A binder for this site on a monooxygenase from a Pseudonocardiaceae bacterium has to satisfy two kinds of chemistry at once. The target's strands expose nonpolar side chains with acidic residues among them, while a neighbouring loop is crowded with positively charged arginines. The starting binder is a 63-residue minibinder with three helices. All structures and binding outcomes here are computed predictions, not measurements.

Target sequence: MDQPLTLATVLIRGRMLLPVEWVWLARDPAAVRLCVSRSQYGSPPRPVPSRENPPERPPPGVAMWCVARAQLRDALAGRRPGFGHVVLATSPHRRRVLGIALWTADGWWRAITDSHVATQFLGESYAHVSSDREAVMVAAAANRLDPARLAELEGEAT

Starting binder: SSKKELIKELEKIAKKYFTPEELKEIEKEYNEDFDEDDDEDSEDYKDNMIIVIANKLIQKIKS

Folding the sequences together gives this model.
């Protein structure tokens, strides 16, 4: 699959309702993008630039955050939230609710979204690239950046 | 506007896009985790209504 996997939903913060797309790329399977758009009910907050964000720039009126796919999985399973610019949590009392805290230019911005949509999206992404395949791809990428491996390749070129 | 006003607006829009049968299924869905004793004016119930209706509308309009 060389096209993005996308699934549309909403973020809700009080009376503010913003359209959202979950976005996942098979070539970068460990990361999931959350794309939040302006609506008649409000505008998305501004993300803080991060070295770990994808280089892709969103369209005008769209704000994007990146979160580990494993972090989304753990949150939906009821495990402790991770750290980073996106914090996700569920509650046993609110079975349909996924809580989201986004780190923004104005501090933490909190909203909720549909956990069933996030679960469906996650399942579709794992059907394309499993967690085992993701681990292999991450390890392979890390090995290409290893200075010791680079030095070995240079020695072979003599 | 209040969450009650947002719900009213979403219900009005939903009547434009869904059949009566589909609206009954949507109502069943947002009541799934709540029972007769739950307060329909609670913030949790209102948030759940908004989530379910808004997601159904987005899926319908995109299709």

At the outset, binder helix 1 lies by target G14, R15, L17 and Y41. Helix 3 crosses the strands at target V10, I12, I112 and D114, and the binder's acidic E29, D33, D44 and D47 pair with target R94, R95 and R96. Each step mutates the incumbent, the best design so far, and is compared with it.

## Step 1: L10E

What does L10E do in helix 1? It is predicted to diminish binding sharply. Binder L10 only grazes target L17, and with glutamate there the binder has no reliable placement. So light a contact hardly explains the loss; a charge here may disturb the binder's own nonpolar packing. The starting design remains the incumbent.

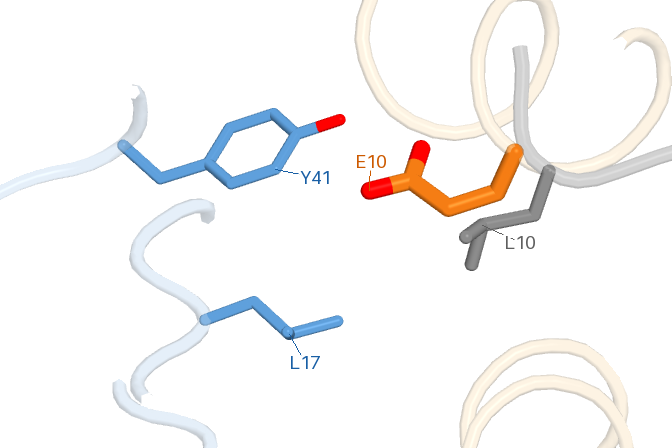
L10E is overlaid near target L17 and Y41, with the old side chain gray, the new one orange and target residues blue. Each close-up shows one of several predicted models, with close polar atoms joined by dashes; the text follows the consensus of the predictions, so the two can differ.

## Step 2: S1Y

How does S1Y, at the binder's N-terminus, fare? Computed binding goes down, and serine stays. Binder S1 has no lasting contact with the target, and the pose with the much bulkier tyrosine is uncertain, so the contacts offer no explanation.

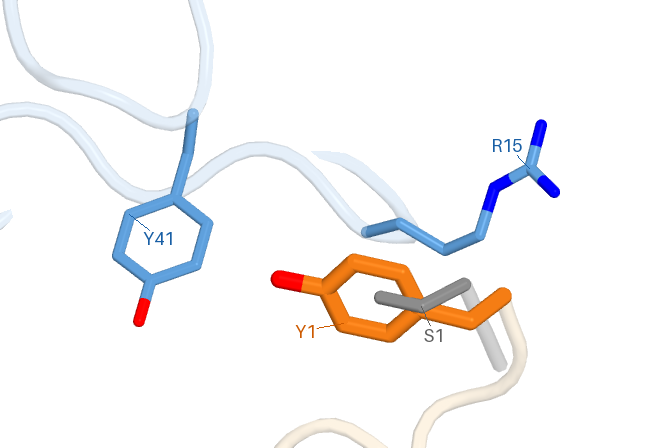
S1Y is shown with target R15 and Y41.

## Step 3: E9V+D33P

What follows when E9V+D33P removes acids from helix 1 and the loop after helix 2? The modelled interaction gets stronger, and both mutations enter the incumbent.

Binder E9 hydrogen-bonds to target Y41 and rests against it, whereas V9 just brushes target R15. Binder D33 forms a salt bridge with target R95, which P33 scarcely reaches. Elsewhere, among other shifts, binder I13 settles against target Y41 and binder D44 gains a hydrogen bond to the target R95 backbone. Proline may stiffen the loop and favor this arrangement, but neither mutation is tested alone.

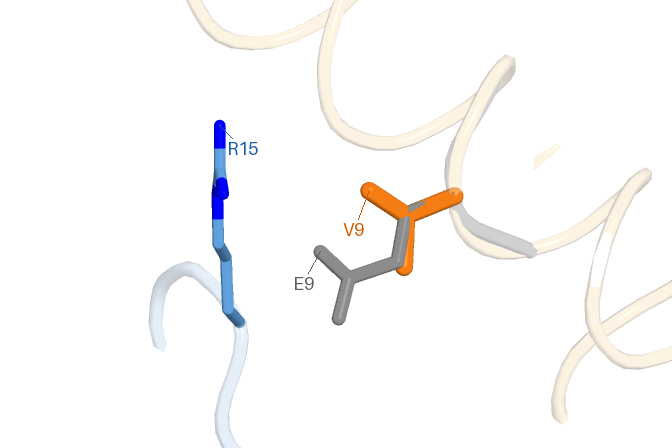
E9V is shown in an overlay beside target R15.

## Step 4: K62M

What is the effect of K62M, near the end of helix 3? Computed binding goes up. Binder K62 forms a salt bridge with target E21, while M62 lies against target P19. Covering proline's nonpolar ring is plausibly worth more than an ion pair that must compete with water. M62 is carried forward.

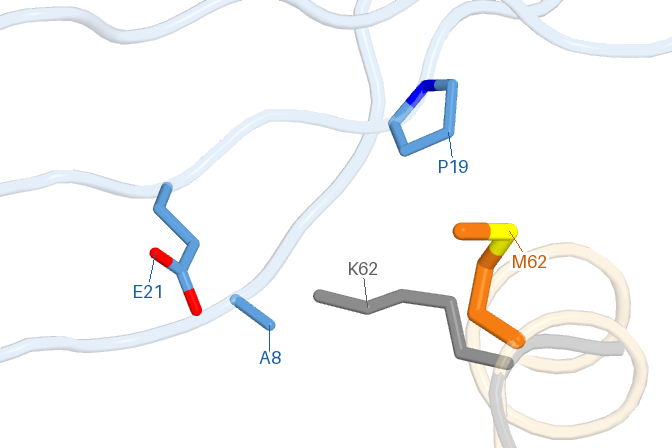
K62M appears with target A8, P19 and E21.

## Step 5: I51L

Does I51L, an exchange of isomers in the middle of helix 3, matter? The modelled interaction gets much weaker, so the incumbent keeps isoleucine.

Binder I51 nestles among target R96, V97, I112 and D114. Leucine reaches all of these plus target I12 and T113, but binder A54 loses target I12, and binder L6 and I13 lose target R15 and Y41, respectively. Moving the side chain's branch point seems to change how the whole binder sits.

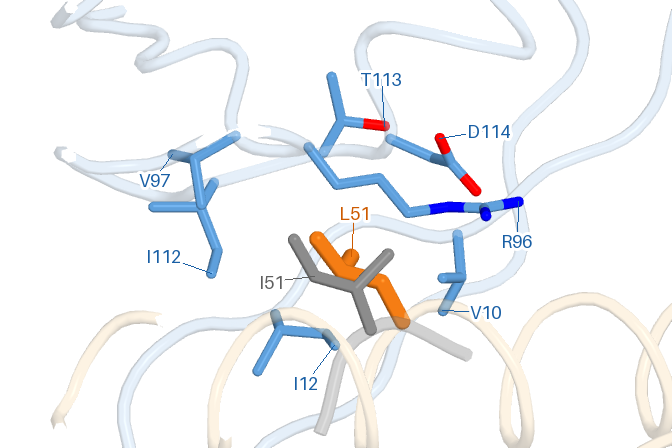
I51L is drawn among target V10, I12, R96, V97, I112, T113 and D114.

## Step 6: P33S+I51L

What happens when a loop mutation joins in, as P33S+I51L? Computed binding falls steeply, and neither is kept. Binder S33 makes a backbone hydrogen bond to target R95, which P33 only skims. Binder L51 again picks up target I12 and T113, this time giving up R96. Step 5 suggests that leucine could account for the loss; serine's share is unclear.

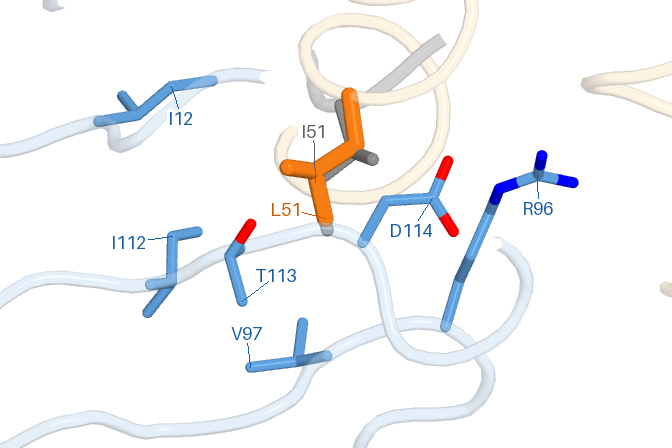
I51L is shown with target I12, R96, V97, I112, T113 and D114.

## Step 7: E29D+K46L+N55T

How does the binder respond to E29D+K46L+N55T, spread over helices 2 and 3? The combination is predicted to boost binding, and it becomes the incumbent.

Binder D29 keeps the salt bridge to target R96 with a shorter side chain, and neither K46 nor L46 of the binder steadily touches the target. Binder N55 hydrogen-bonds to target T9 and D114; T55 keeps the D114 bond and also presses against that residue. Elsewhere, binder P33 gains a backbone hydrogen bond to target R95, binder F34 leans on the same arginine, and binder Q59 meets target A8, while some contacts with target R15 and L17 lapse. Compact side chains may seat the binder better, though no single mutation can be credited.

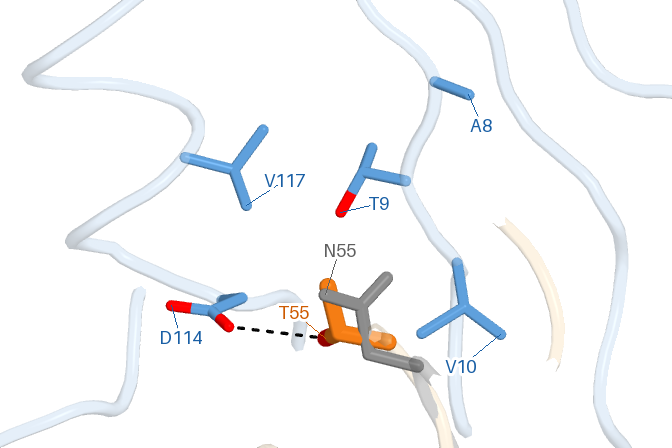
N55T appears with target A8, T9, V10, D114 and V117.

## Step 8: P33S

What does the loop mutation P33S do by itself? The modelled interaction weakens, and proline stays. Either residue makes the backbone hydrogen bond to target R95, but with serine, binder F34 leaves that arginine and binder D44 loses its bond to the R95 backbone. Proline's rigid ring probably helps hold these other residues in position.

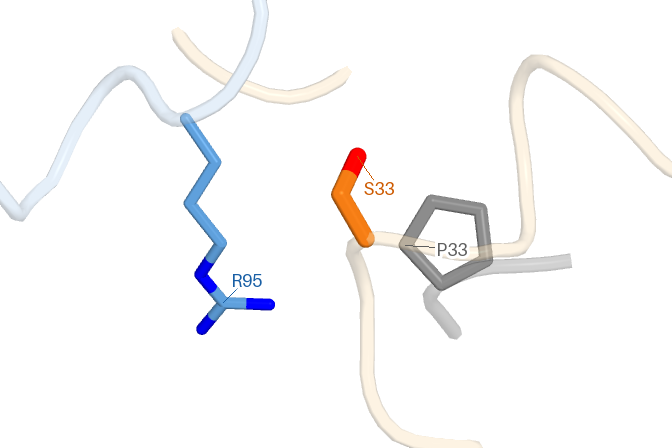
P33S is shown beside target R95.

## Step 9: I51L

How does I51L fare now that threonine sits one turn along helix 3? Computed binding goes down, leaving I51 in place. Leucine trades target R96 for I12 and T113, while binder A54 comes off target I12 and binder T55 loses its hold on target D114. Leucine's shape appears to unsettle its neighbours on the helix.

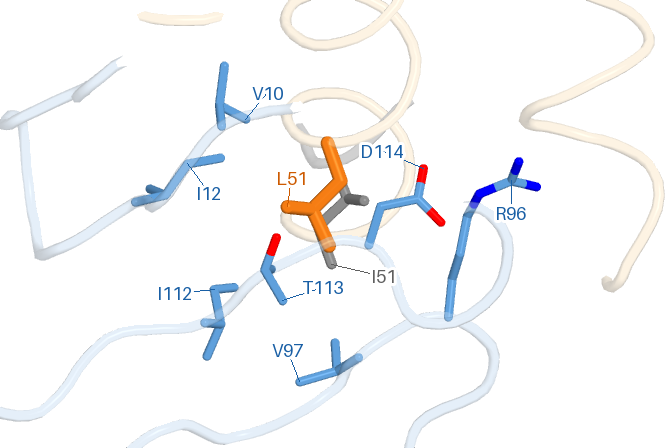
I51L is pictured with target V10, I12, R96, V97, I112, T113 and D114.

## Step 10: P20K+P33S+D44N

What comes of P20K+P33S+D44N, in helix 2, the following loop and helix 3? The set is predicted to diminish binding and is dropped.

Binder position 20 has no steady target contact either way. Binder S33 hydrogen-bonds to target R96 and lies against it, in place of proline's bond to R95. Binder D44 has both a salt bridge to target R95 and a hydrogen bond to its backbone; neutral N44 instead bonds to the target H93 backbone and touches R94. Letting go of target R95 is a likely cost, although the mutations are not separated here.

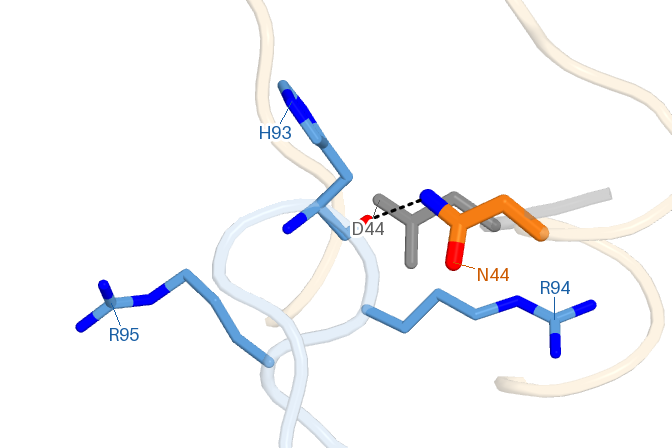
D44N appears with target H93, R94 and R95.

## Step 11: D44N

And D44N alone, early in helix 3? The modelled interaction gets weaker, so aspartate remains. Asparagine again exchanges the links to target R95 for a hydrogen bond to the target H93 backbone, and binder F34 also loses R95. Since the amide is nearly the same size as the acid, the negative charge is probably what matters.

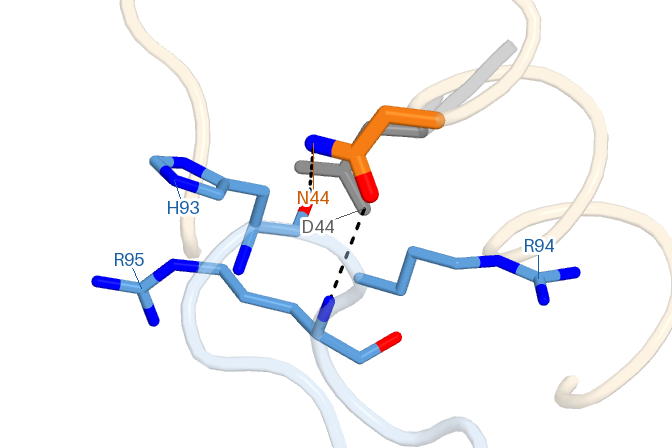
D44N is drawn beside target H93, R94 and R95.

## Step 12: D47Y

What if D47Y places an aromatic ring on helix 3? Computed binding is essentially unchanged, and the incumbent stands. Binder D47 forms a salt bridge with target R94, whereas Y47 spreads over target R94, V97 and I112. The backbone bond from binder P33 to target R95 disappears, as does a like-charge approach of binder K3 to target R94. The gains and losses seem to cancel.

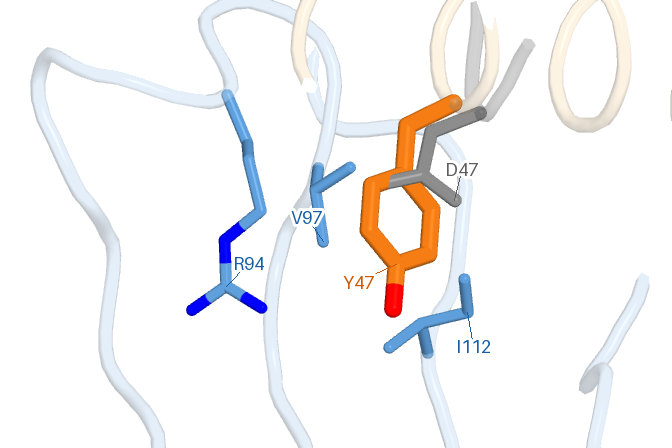
D47Y is shown with target R94, V97 and I112.

## Step 13: P33D+D44F+I58L

How does P33D+D44F+I58L, in the loop and along helix 3, turn out? It is predicted to diminish binding greatly, and none of it is kept.

Binder D33 gains a salt bridge to target R95 but lacks proline's backbone bond. Binder F44 rests on target R94, unable to make aspartate's polar links to R95. Binder L58 retains isoleucine's contact with target P19 but shifts from V10 to A8 and T9. Earlier steps cast suspicion on the mutations at 33 and 44; the part played by I58L is unknown.

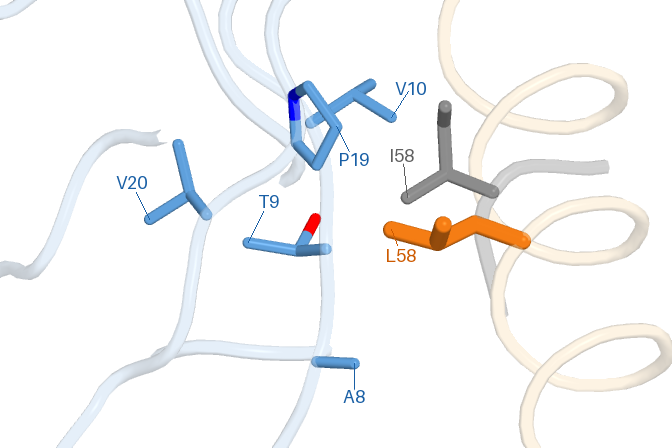
I58L appears with target A8, T9, V10, P19 and V20.

## Step 14: S2R+A54V

What do the larger side chains of S2R+A54V do in helices 1 and 3? Computed binding goes far down, and the incumbent holds. Binder S2 lightly touches target R15 and binder A54 sits against target I12, but the variant cannot be placed with confidence. Arginine might repel target R15, or valine might crowd I12; this step cannot distinguish the two.

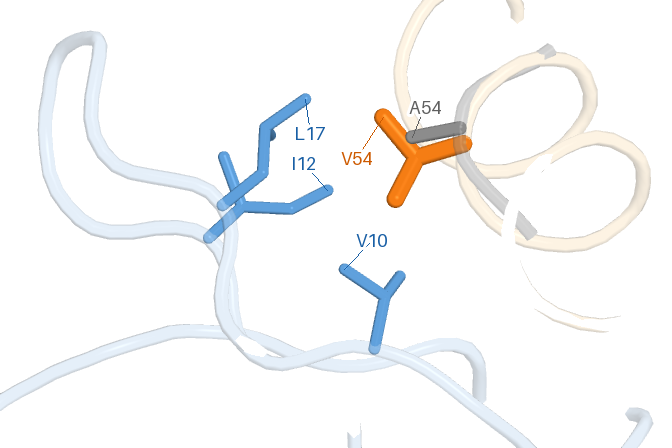
A54V is overlaid near target V10, I12 and L17.

## Step 15: A54M+T55L+I58W

What happens when A54M+T55L+I58W adds nonpolar bulk to helix 3? The modelled interaction becomes far weaker, and the set is discarded. In the incumbent, binder A54 meets target I12, binder T55 bonds to target D114, and binder I58 covers target V10 and P19. The variant has no dependable pose. Overfilling this face and removing threonine's hydroxyl are both plausible causes.

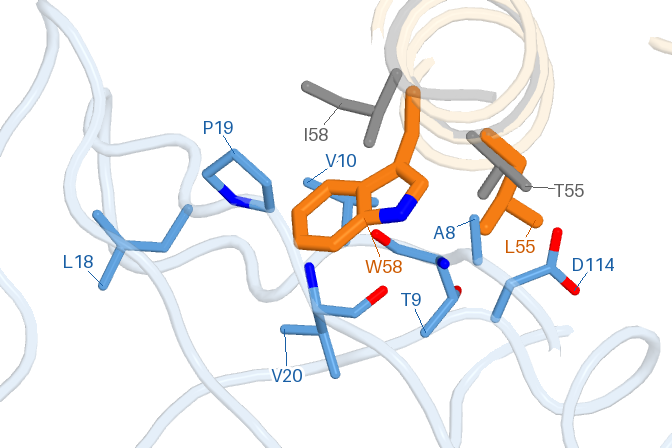
T55L and I58W are overlaid near target residues including V10, P19 and D114.

## Step 16: I51T

How does I51T, a smaller and more polar choice in helix 3, compare? Computed binding drops sharply, so isoleucine is retained. Of isoleucine's target partners, threonine keeps D114 but loses R96, V97 and I112, and binder A54 parts from target I12. Threonine branches at the same carbon as isoleucine, which suggests that this position needs nonpolar volume as well as shape.

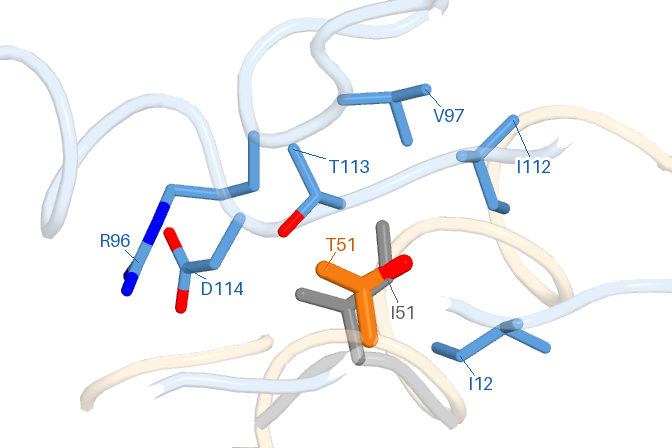
I51T is drawn among target I12, R96, V97, I112, T113 and D114.

## Step 17: L23I

Does L23I, an exchange of isomers in helix 2, matter? The modelled interaction stays about the same, and the incumbent keeps leucine. Neither side chain makes a persistent target contact, so the difference in branching is presumably absorbed within the binder.

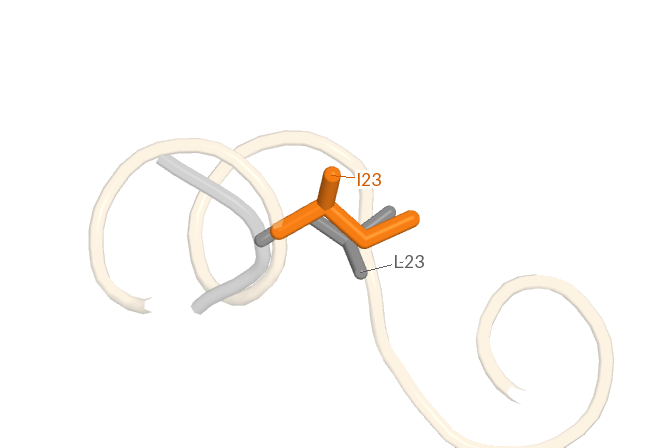
L23I is shown with no target residue near enough to draw.

## Step 18: D44V

What is the effect of D44V, early in helix 3? It is predicted to diminish binding and is not adopted. Binder V44 lies against target R95 but can make neither aspartate's salt bridge nor its hydrogen bond to the backbone. As with asparagine, the result points to a need for the carboxylate.

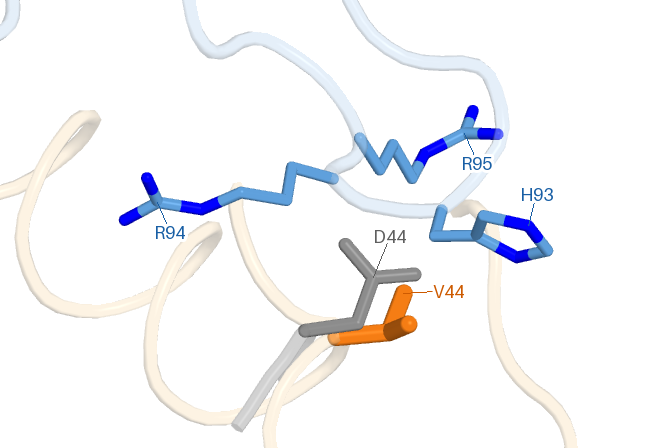
D44V appears with target H93, R94 and R95.

## Step 19: P33A+D44G+D47E

What results from P33A+D44G+D47E, in the loop and helix 3? Computed binding goes down by a wide margin, leaving the incumbent unchanged.

Binder A33 preserves the backbone bond to target R95, and binder E47 keeps the salt bridge to target R94 while reaching I112. Binder G44, however, loses aspartate's links to target R95 and only grazes R94, and binder F34 and A54 lose their packing. The missing acid and a more flexible backbone may both contribute.

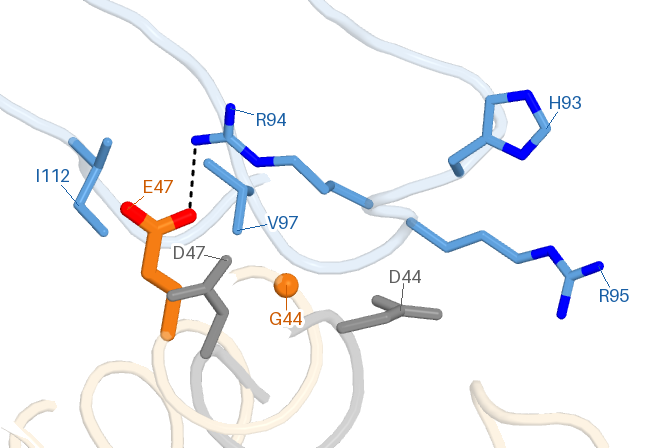
D47E and D44G are shown with target H93, R94, R95, V97 and I112.

## What this target wants

The best design is the incumbent from step 7, carrying E9V+E29D+D33P+K46L+N55T+K62M. Its predicted binding is far stronger than that of the starting design, and its interface is modelled with confidence.

Final binder: SSKKELIKVLEKIAKKYFTPEELKEIEKDYNEPFDEDDDEDSEDYLDNMIIVIATKLIQKIMS

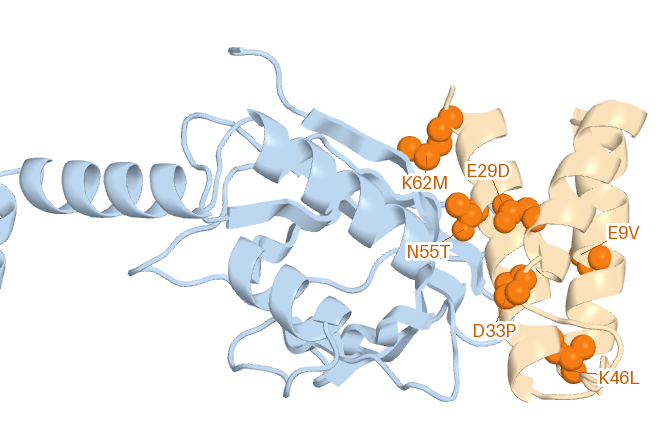
The final complex shows the target in pale blue and the binder in pale orange, with side chains that differ from the start as orange spheres.

The predictions favor a closely fitted helix 3 across the target's strands. Binder position 51 prefers isoleucine to leucine or threonine, against target R96, V97, I112 and D114, and position 62 prefers methionine to lysine beside target P19. Binder I50 and the small A54 cover target I12, binder T55 offers a hydrogen bond to target D114, and binder I58 covers target V10 and P19, although none of these is tested alone.

At the arginine loop, the predictions favor acids and a restrained backbone. Binder D44 pairs with target R95, with binder P33 and F34 alongside, and binder D29 pairs with target R96. Binder position 47 is more permissive, accepting aspartate or tyrosine beside target R94.

The changes to avoid, on these predictions, are removing the binder's acid at 44, loosening the loop at 33, placing glutamate at 10 or tyrosine at 1, and enlarging 54, 55 and 58 together. A side chain is best judged by how it leaves its neighbours seated as well as by what it touches itself.